Interviewer: The target is DNA-directed RNA polymerase subunit epsilon from Halalkalibacterium halodurans: MIYKIFYQKDFDQVPVRENTDSLYVEAESEADVRKKLSEKNYNLEFITPISGEFLAYEQQKEHFTVEKL

The starting nanobody, numbered sequentially along its chain, is: QVQLVETGGGLVQPGGSLRLSCTASGFTFSDHAMNWVRQAPGKGLEWLSGINGRGDRTYYADSVKGRFTISRDNAKNTLYLQMNSLQPDDTAVYFCAKDLWDSDGEFDMDFIDIWGQGTQVTVSS

Designer: Every structure and outcome here is a computed prediction, and none is a measurement.

Interviewer: The first mutant is M109Y/D110Y/F111W, in the binder's CDR3 loop. Met109 rests on target Tyr57, and Phe111 on target Arg17 and Thr20. Asp110 lies near target Glu58, with a salt bridge to Lys61, a hydrogen bond to Tyr57 and a backbone hydrogen bond to Lys4. Does this combination weaken binding?

Designer: Yes, predicted binding is far weaker, and no reliable binding arrangement emerges. Losing the salt bridge or crowding in larger rings could be responsible, but the three effects can't be separated. The starting design remains the template.

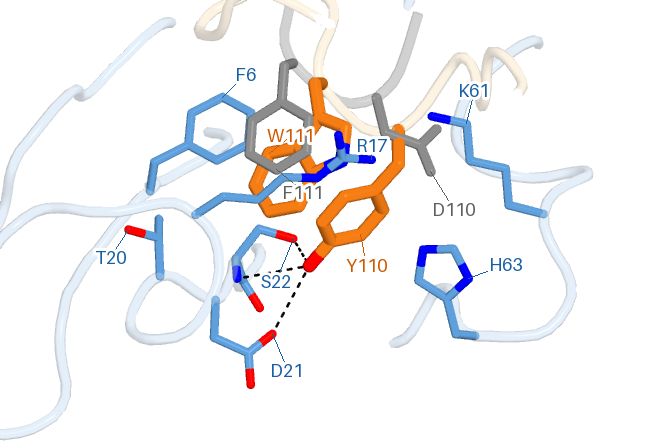
D110Y and F111W near target Phe6, Arg17, Thr20 and Lys61, with old side chains gray, new ones orange and target residues blue. Throughout, dashed lines are the polar contacts of just the one model drawn; only those that persist from model to model count as bonds in the text.

Interviewer: Binder Asp113, also in CDR3, lies against target Phe6 and Phe46 and has a backbone hydrogen bond to Thr48. Would you expect D113M to help the binder engage?

Designer: No, it should hinder engagement severely. The binder can't be placed with confidence. Methionine might seem a natural partner for two phenylalanines, but perhaps it is too long for this spot.

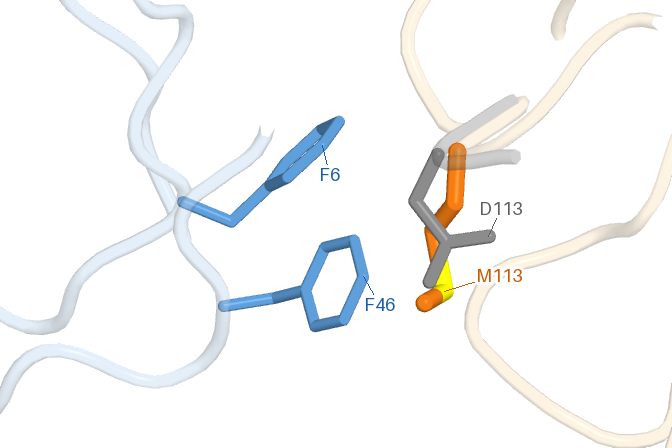
D113M beside target Phe6 and Phe46.

Interviewer: CDR3's Ser103 only grazes target Arg17. What does S103E do to the strength of the complex?

Designer: It is predicted to weaken it. The glutamate meets target Arg17 and hydrogen-bonds to its backbone, but also approaches target Glu18, which probably repels it. The hydrogen bonds from binder Asp102 to target Arg17 and from binder Asp110 to target Tyr57 disappear.

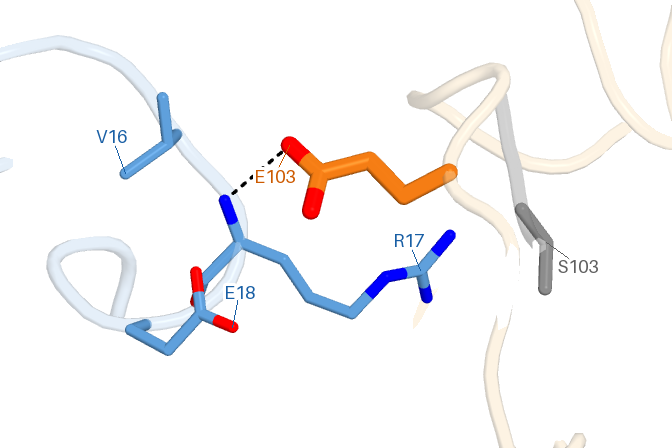
S103E with target Val16, Arg17 and Glu18.

Interviewer: In CDR3, Leu100 touches target Phe6, Glu45 and Phe46, Asp110 bonds to target Lys4, Tyr57 and Lys61, and Ile114 touches target Phe46. Does L100Y/D110Q/I114M weaken binding?

Designer: Yes, greatly, in the prediction. Binder Tyr100 adds a hydrogen bond to target Glu45, but binder Met114 finds no steady partner. Binder Gln110 keeps target Lys4 while trading Tyr57 and Lys61 for Asp21 and Ser22. The new bonds may not repay the lost salt bridge and packing, though no one mutation can be blamed.

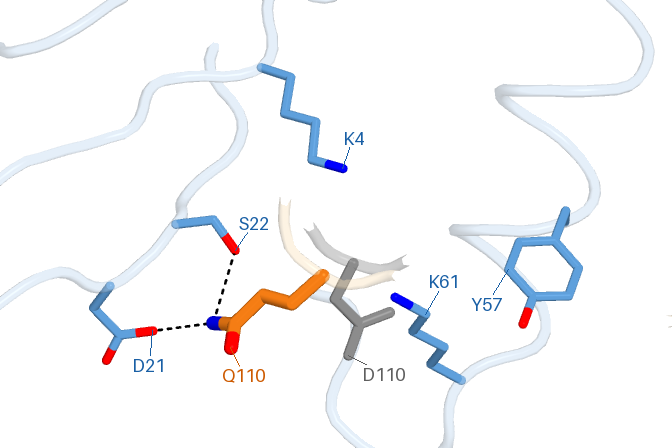
D110Q among target Lys4, Asp21, Ser22, Tyr57 and Lys61.

Interviewer: CDR3's Asp99 forms a salt bridge with target Arg17. Should D99Q help?

Designer: No, I expect much poorer engagement. The glutamine makes no lasting contact, and binder Trp101 loses touch with target Pro15 and Glu45. Binder Asp108 pairs with the arginine instead, so it seems to matter where the negative charge comes from.

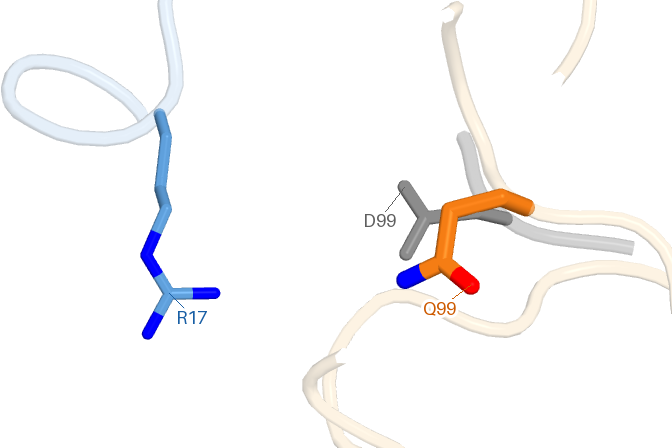
D99Q next to target Arg17.

Interviewer: Binder Phe111 sits against target Arg17 and Thr20. What does F111W alone do to the complex?

Designer: It strengthens the modelled complex, and this mutant becomes the template. Tryptophan keeps both contacts and also reaches Phe6 on a target strand, probably because its larger ring spans more surface. So this mutation alone doesn't account for the first mutant's loss.

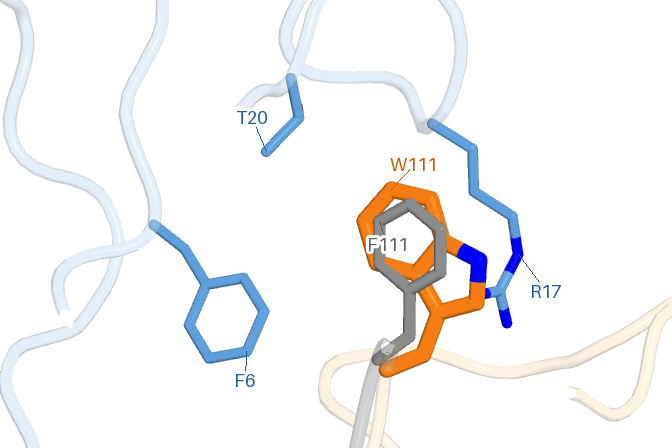
F111W with target Phe6, Arg17 and Thr20.

Interviewer: Back to binder Asp113, with its contacts to target Phe6 and Phe46 and its backbone bond to Thr48. Does D113N weaken binding?

Designer: No, predicted binding looks unaffected. Asparagine is about the same size and keeps both ring contacts, though the backbone bond goes. Neither that bond nor the charge appears essential here. The template keeps aspartate.

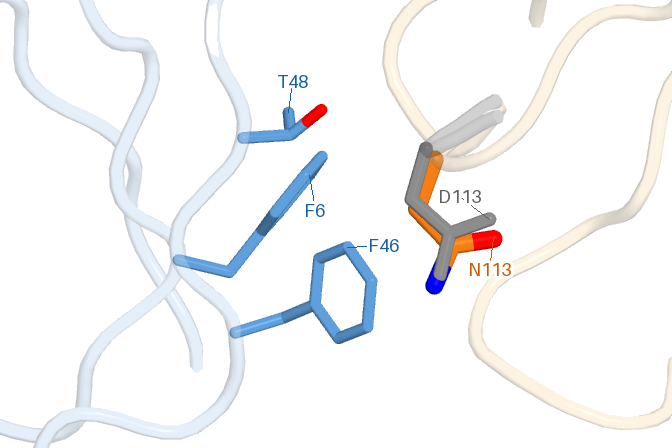
D113N near target Phe6, Phe46 and Thr48.

Interviewer: Binder Trp111 now covers target Phe6, Arg17 and Thr20. Would you expect W111M to help?

Designer: No, it should hinder engagement. Methionine reaches target Phe6 and Thr20 but misses Arg17, and binder Asp113 loses its bond to target Thr48. A flat aromatic face likely suits the arginine better than a flexible chain does.

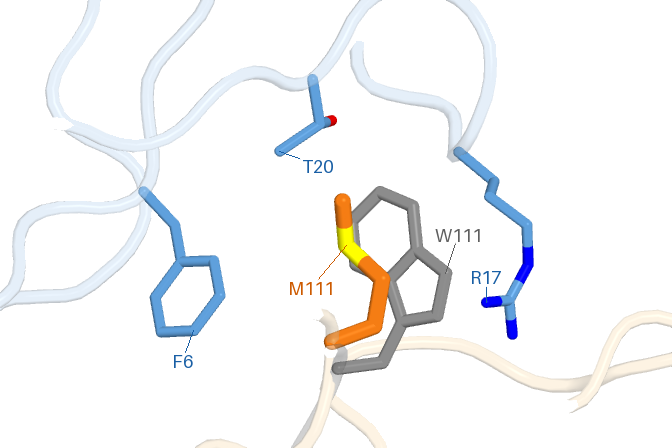
W111M beside target Phe6, Arg17 and Thr20.

Interviewer: In CDR3, Asp99 pairs with target Arg17, Trp101 nestles against target Pro15, Val16, Arg17 and Glu45, and Ile112 just brushes target Phe6. What does D99S/W101F/I112F do?

Designer: It sharply weakens the predicted complex, leaving no trustworthy arrangement to inspect. Removing the aspartate is a plausible cause, given D99Q, but either of the other mutations could contribute.

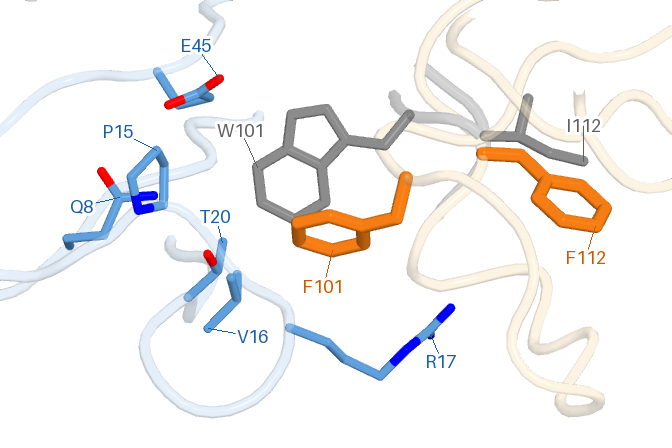
W101F and I112F, with target residues including Pro15, Val16, Arg17 and Glu45.

Interviewer: W111E puts an acid where the binder's tryptophan meets target Phe6, Arg17 and Thr20. Does it weaken binding?

Designer: Yes, the computed loss is large, and the binder has no convincing placement. Glutamate could in principle pair with arginine, but this site apparently needs a broad, mostly nonpolar surface more than a charge.

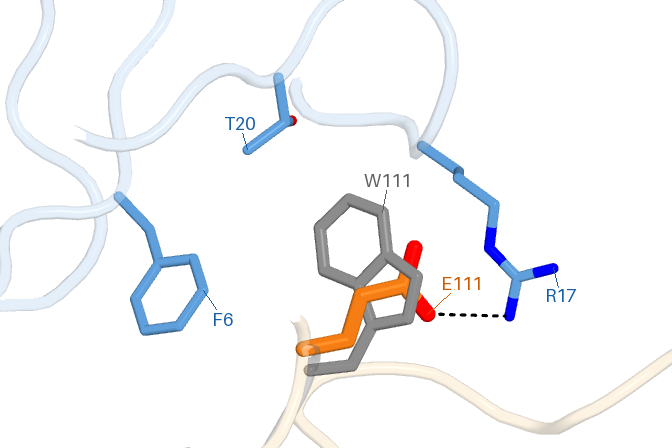
W111E with target Phe6, Arg17 and Thr20.

Interviewer: Take W101Y/D108S/D113N, all in CDR3. Trp101 contacts target Pro15, Val16, Arg17 and Glu45, Asp108 hardly reaches target Tyr57, and Asp113 meets target Phe6, Phe46 and Thr48. Would you expect this to help?

Designer: Yes, it should help slightly, and all three mutations enter the template. Binder Tyr101 keeps the tryptophan's contacts and hydrogen-bonds to target Thr20 and Glu45. Binder Ser108 stays peripheral, and Asn113 still touches both target phenylalanines. A backbone bond to target Arg17 passes from binder Asp102 to Glu106, and some packing elsewhere is lost. The tyrosine's bonds may supply the gain, but this mutant doesn't isolate them.

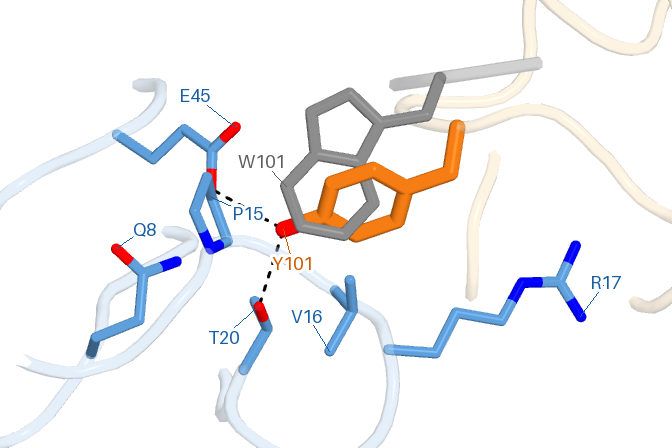
W101Y among target Pro15, Val16, Arg17, Thr20 and Glu45.

Interviewer: Binder Ile112 makes only glancing contact with target Phe6. What does I112F do by itself?

Designer: It probably weakens the complex, though the prediction is uncertain. The ring engages that phenylalanine no better, and binder Glu106 loses its backbone bond to target Arg17, possibly through a shift in the loop.

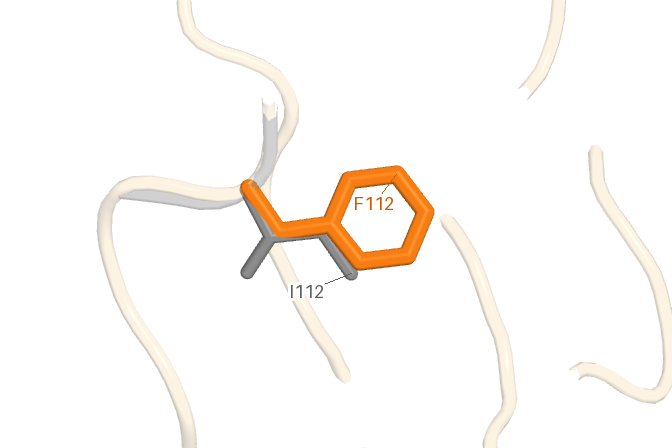
I112F, with no target residue close enough to draw.

Interviewer: Binder Leu100 now touches target Phe6 and Glu45, binder Ser103 skims target Arg17, and binder Ile114 leans on target Phe46. Does L100Y/S103W/I114M weaken binding?

Designer: Yes, predicted binding falls steeply, with no dependable structure for the complex. Added bulk may be to blame. Both mutants containing L100Y/I114M fare badly, but each carries another mutation too.

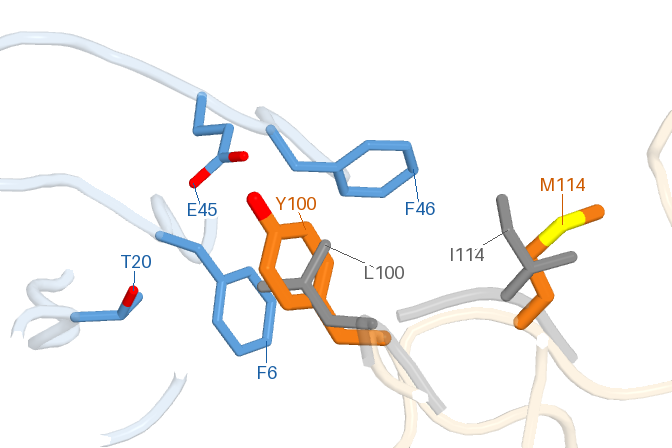
L100Y and I114M near target Phe6, Thr20, Glu45 and Phe46.

Interviewer: Binder Met109 rests against Tyr57 on a target helix. Would M109Y help engagement?

Designer: No, it is expected to hinder it badly, and the binder's position becomes uncertain. I suspect that flexible methionine fits where a rigid ring cannot. This mutation could be enough to explain the first mutant's result.

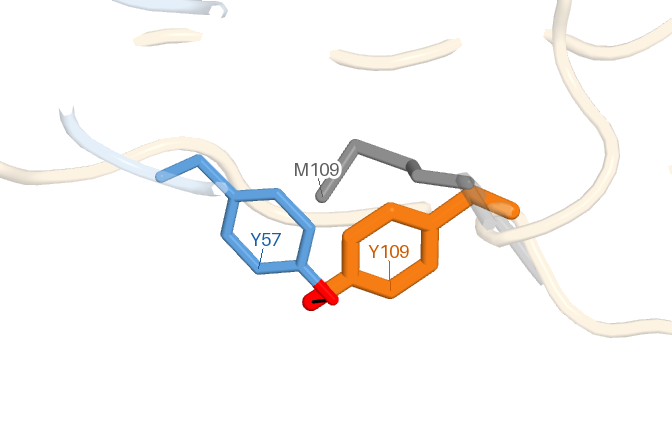
M109Y beside target Tyr57.

Interviewer: CDR3's Glu106 has a backbone hydrogen bond to target Arg17. What does E106Y do to the strength of the complex?

Designer: It is predicted to strengthen it, so it joins the template. The tyrosine has no steady target contact, while binder Asp102 regains its backbone bond to that arginine. The contacts don't fully explain the gain. A change in loop shape or less negative charge near target Glu18 might contribute.

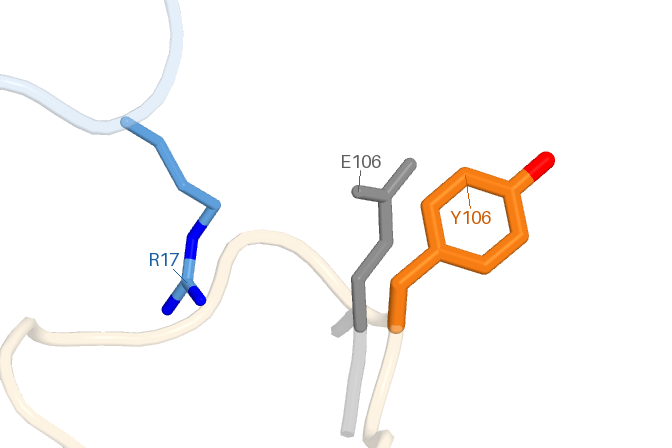
E106Y with target Arg17.

Interviewer: Binder Asn113 lies on target Phe6 and Phe46. Does reverting it with N113D weaken binding?

Designer: Yes, in this template the prediction is weaker, even though the backbone bond to target Thr48 returns. Binder Leu100 also trades target Glu45 for Phe46. A neutral amide may sit more comfortably by the rings, but the two residues tie in the earlier template, so the preference seems to depend on the surrounding loop.

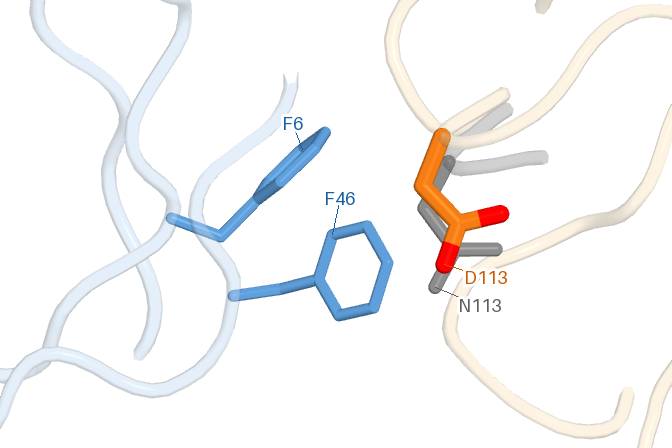
N113D next to target Phe6 and Phe46.

Interviewer: N113V replaces that same asparagine with a nonpolar residue against target Phe6 and Phe46. Would you expect that to help?

Designer: No, it should hinder engagement. Valine touches both rings, and binder Leu100 again swaps target Glu45 for Phe46. Together with D113M, this suggests that a compact polar side chain fits better than a greasy one.

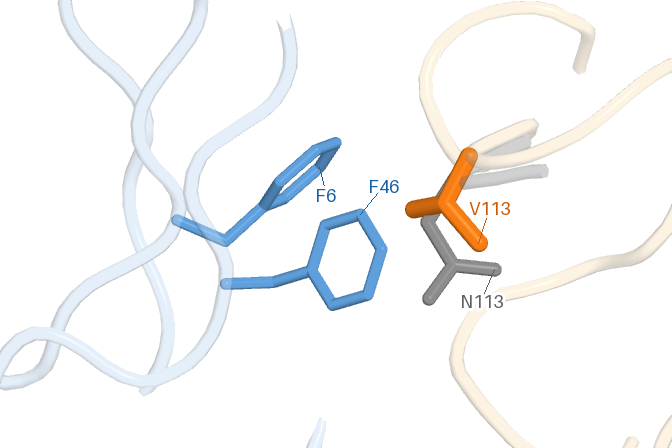
N113V beside target Phe6 and Phe46.

Interviewer: Binder Tyr101 lies against target Pro15, Val16 and Arg17, and both touches and hydrogen-bonds to Thr20 and Glu45. What does Y101Q do?

Designer: It greatly weakens the modelled complex. Glutamine keeps those hydrogen bonds and adds others to the backbone of target Pro15 and Arg17, but gives up packing against Pro15, Arg17 and Thr20. Extra polar bonds apparently can't replace the ring.

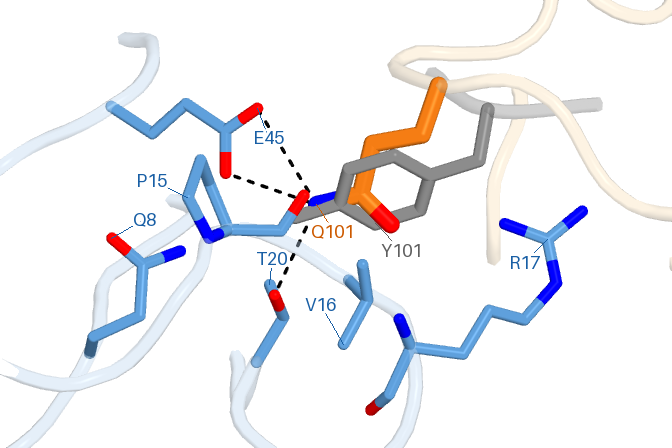
Y101Q among target Pro15, Val16, Arg17, Thr20 and Glu45.

Interviewer: Y101W keeps a ring in that spot, replacing the binder tyrosine that bonds to target Thr20 and Glu45. Does it weaken binding?

Designer: Yes, that is the prediction. Tryptophan touches the same target residues but makes neither hydrogen bond. Set beside Y101Q, this implies that the site rewards both the ring and its hydroxyl.

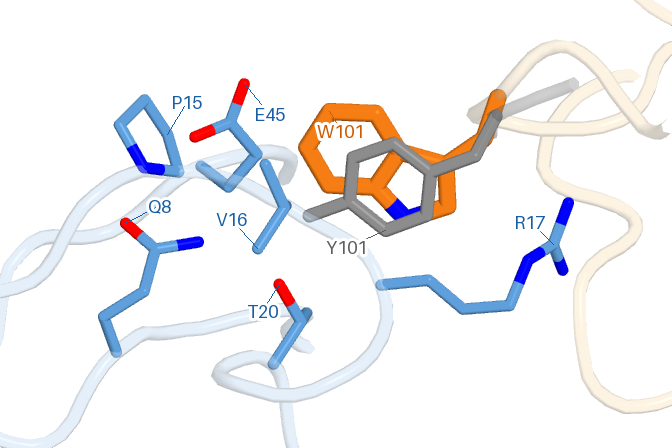
Y101W with target Pro15, Val16, Arg17, Thr20 and Glu45.

Interviewer: Which design is best overall?

Designer: The one carrying W101Y/E106Y/D108S/F111W/D113N. It has a confidently modelled interface and is predicted to bind far better than the start: QVQLVETGGGLVQPGGSLRLSCTASGFTFSDHAMNWVRQAPGKGLEWLSGINGRGDRTYYADSVKGRFTISRDNAKNTLYLQMNSLQPDDTAVYFCAKDLYDSDGYFSMDWINIWGQGTQVTVSS

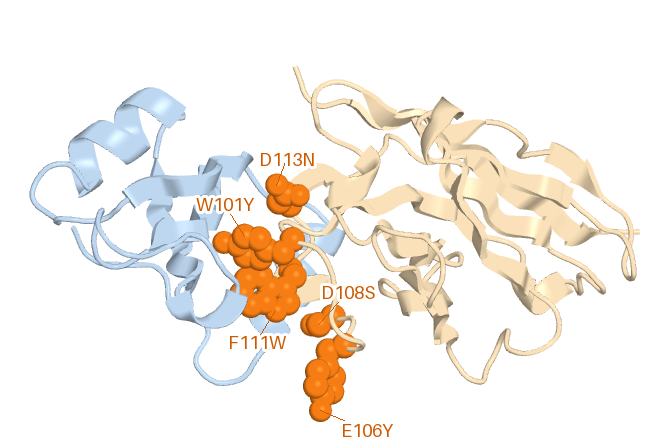
The whole final complex, with the target pale blue, the binder pale orange and side chains that differ from the start as orange spheres.

Interviewer: So what does this target want from a binder?

Designer: The predictions favor a CDR3 that lays aromatic rings across the target's Pro15 to Thr20 stretch and nearby strands. That means tyrosine at binder position 101, bonding to target Thr20 and Glu45, and tryptophan at 111, spanning target Phe6, Arg17 and Thr20. They favor keeping binder Asp99 paired with target Arg17, flexible binder Met109 on target Tyr57, and a small polar residue at binder position 113, preferably asparagine in the final loop.

The best design also retains binder Asp110 opposite target Lys61, and binder Leu100 and Ile114 on the target's strands, though these are only mutated in combinations. Framework residues Gln39, Leu45, Phe95 and Trp115 cover target Glu53 and Phe54, and their preferences are untested.

On the binder, the predictions argue against acids at 103 and 111, tyrosine at 109, methionine or valine at 113, and losing the ring at 101 or the charge at 99. They also prefer tyrosine to glutamate at 106, so loop positions without a steady target contact deserve attention too.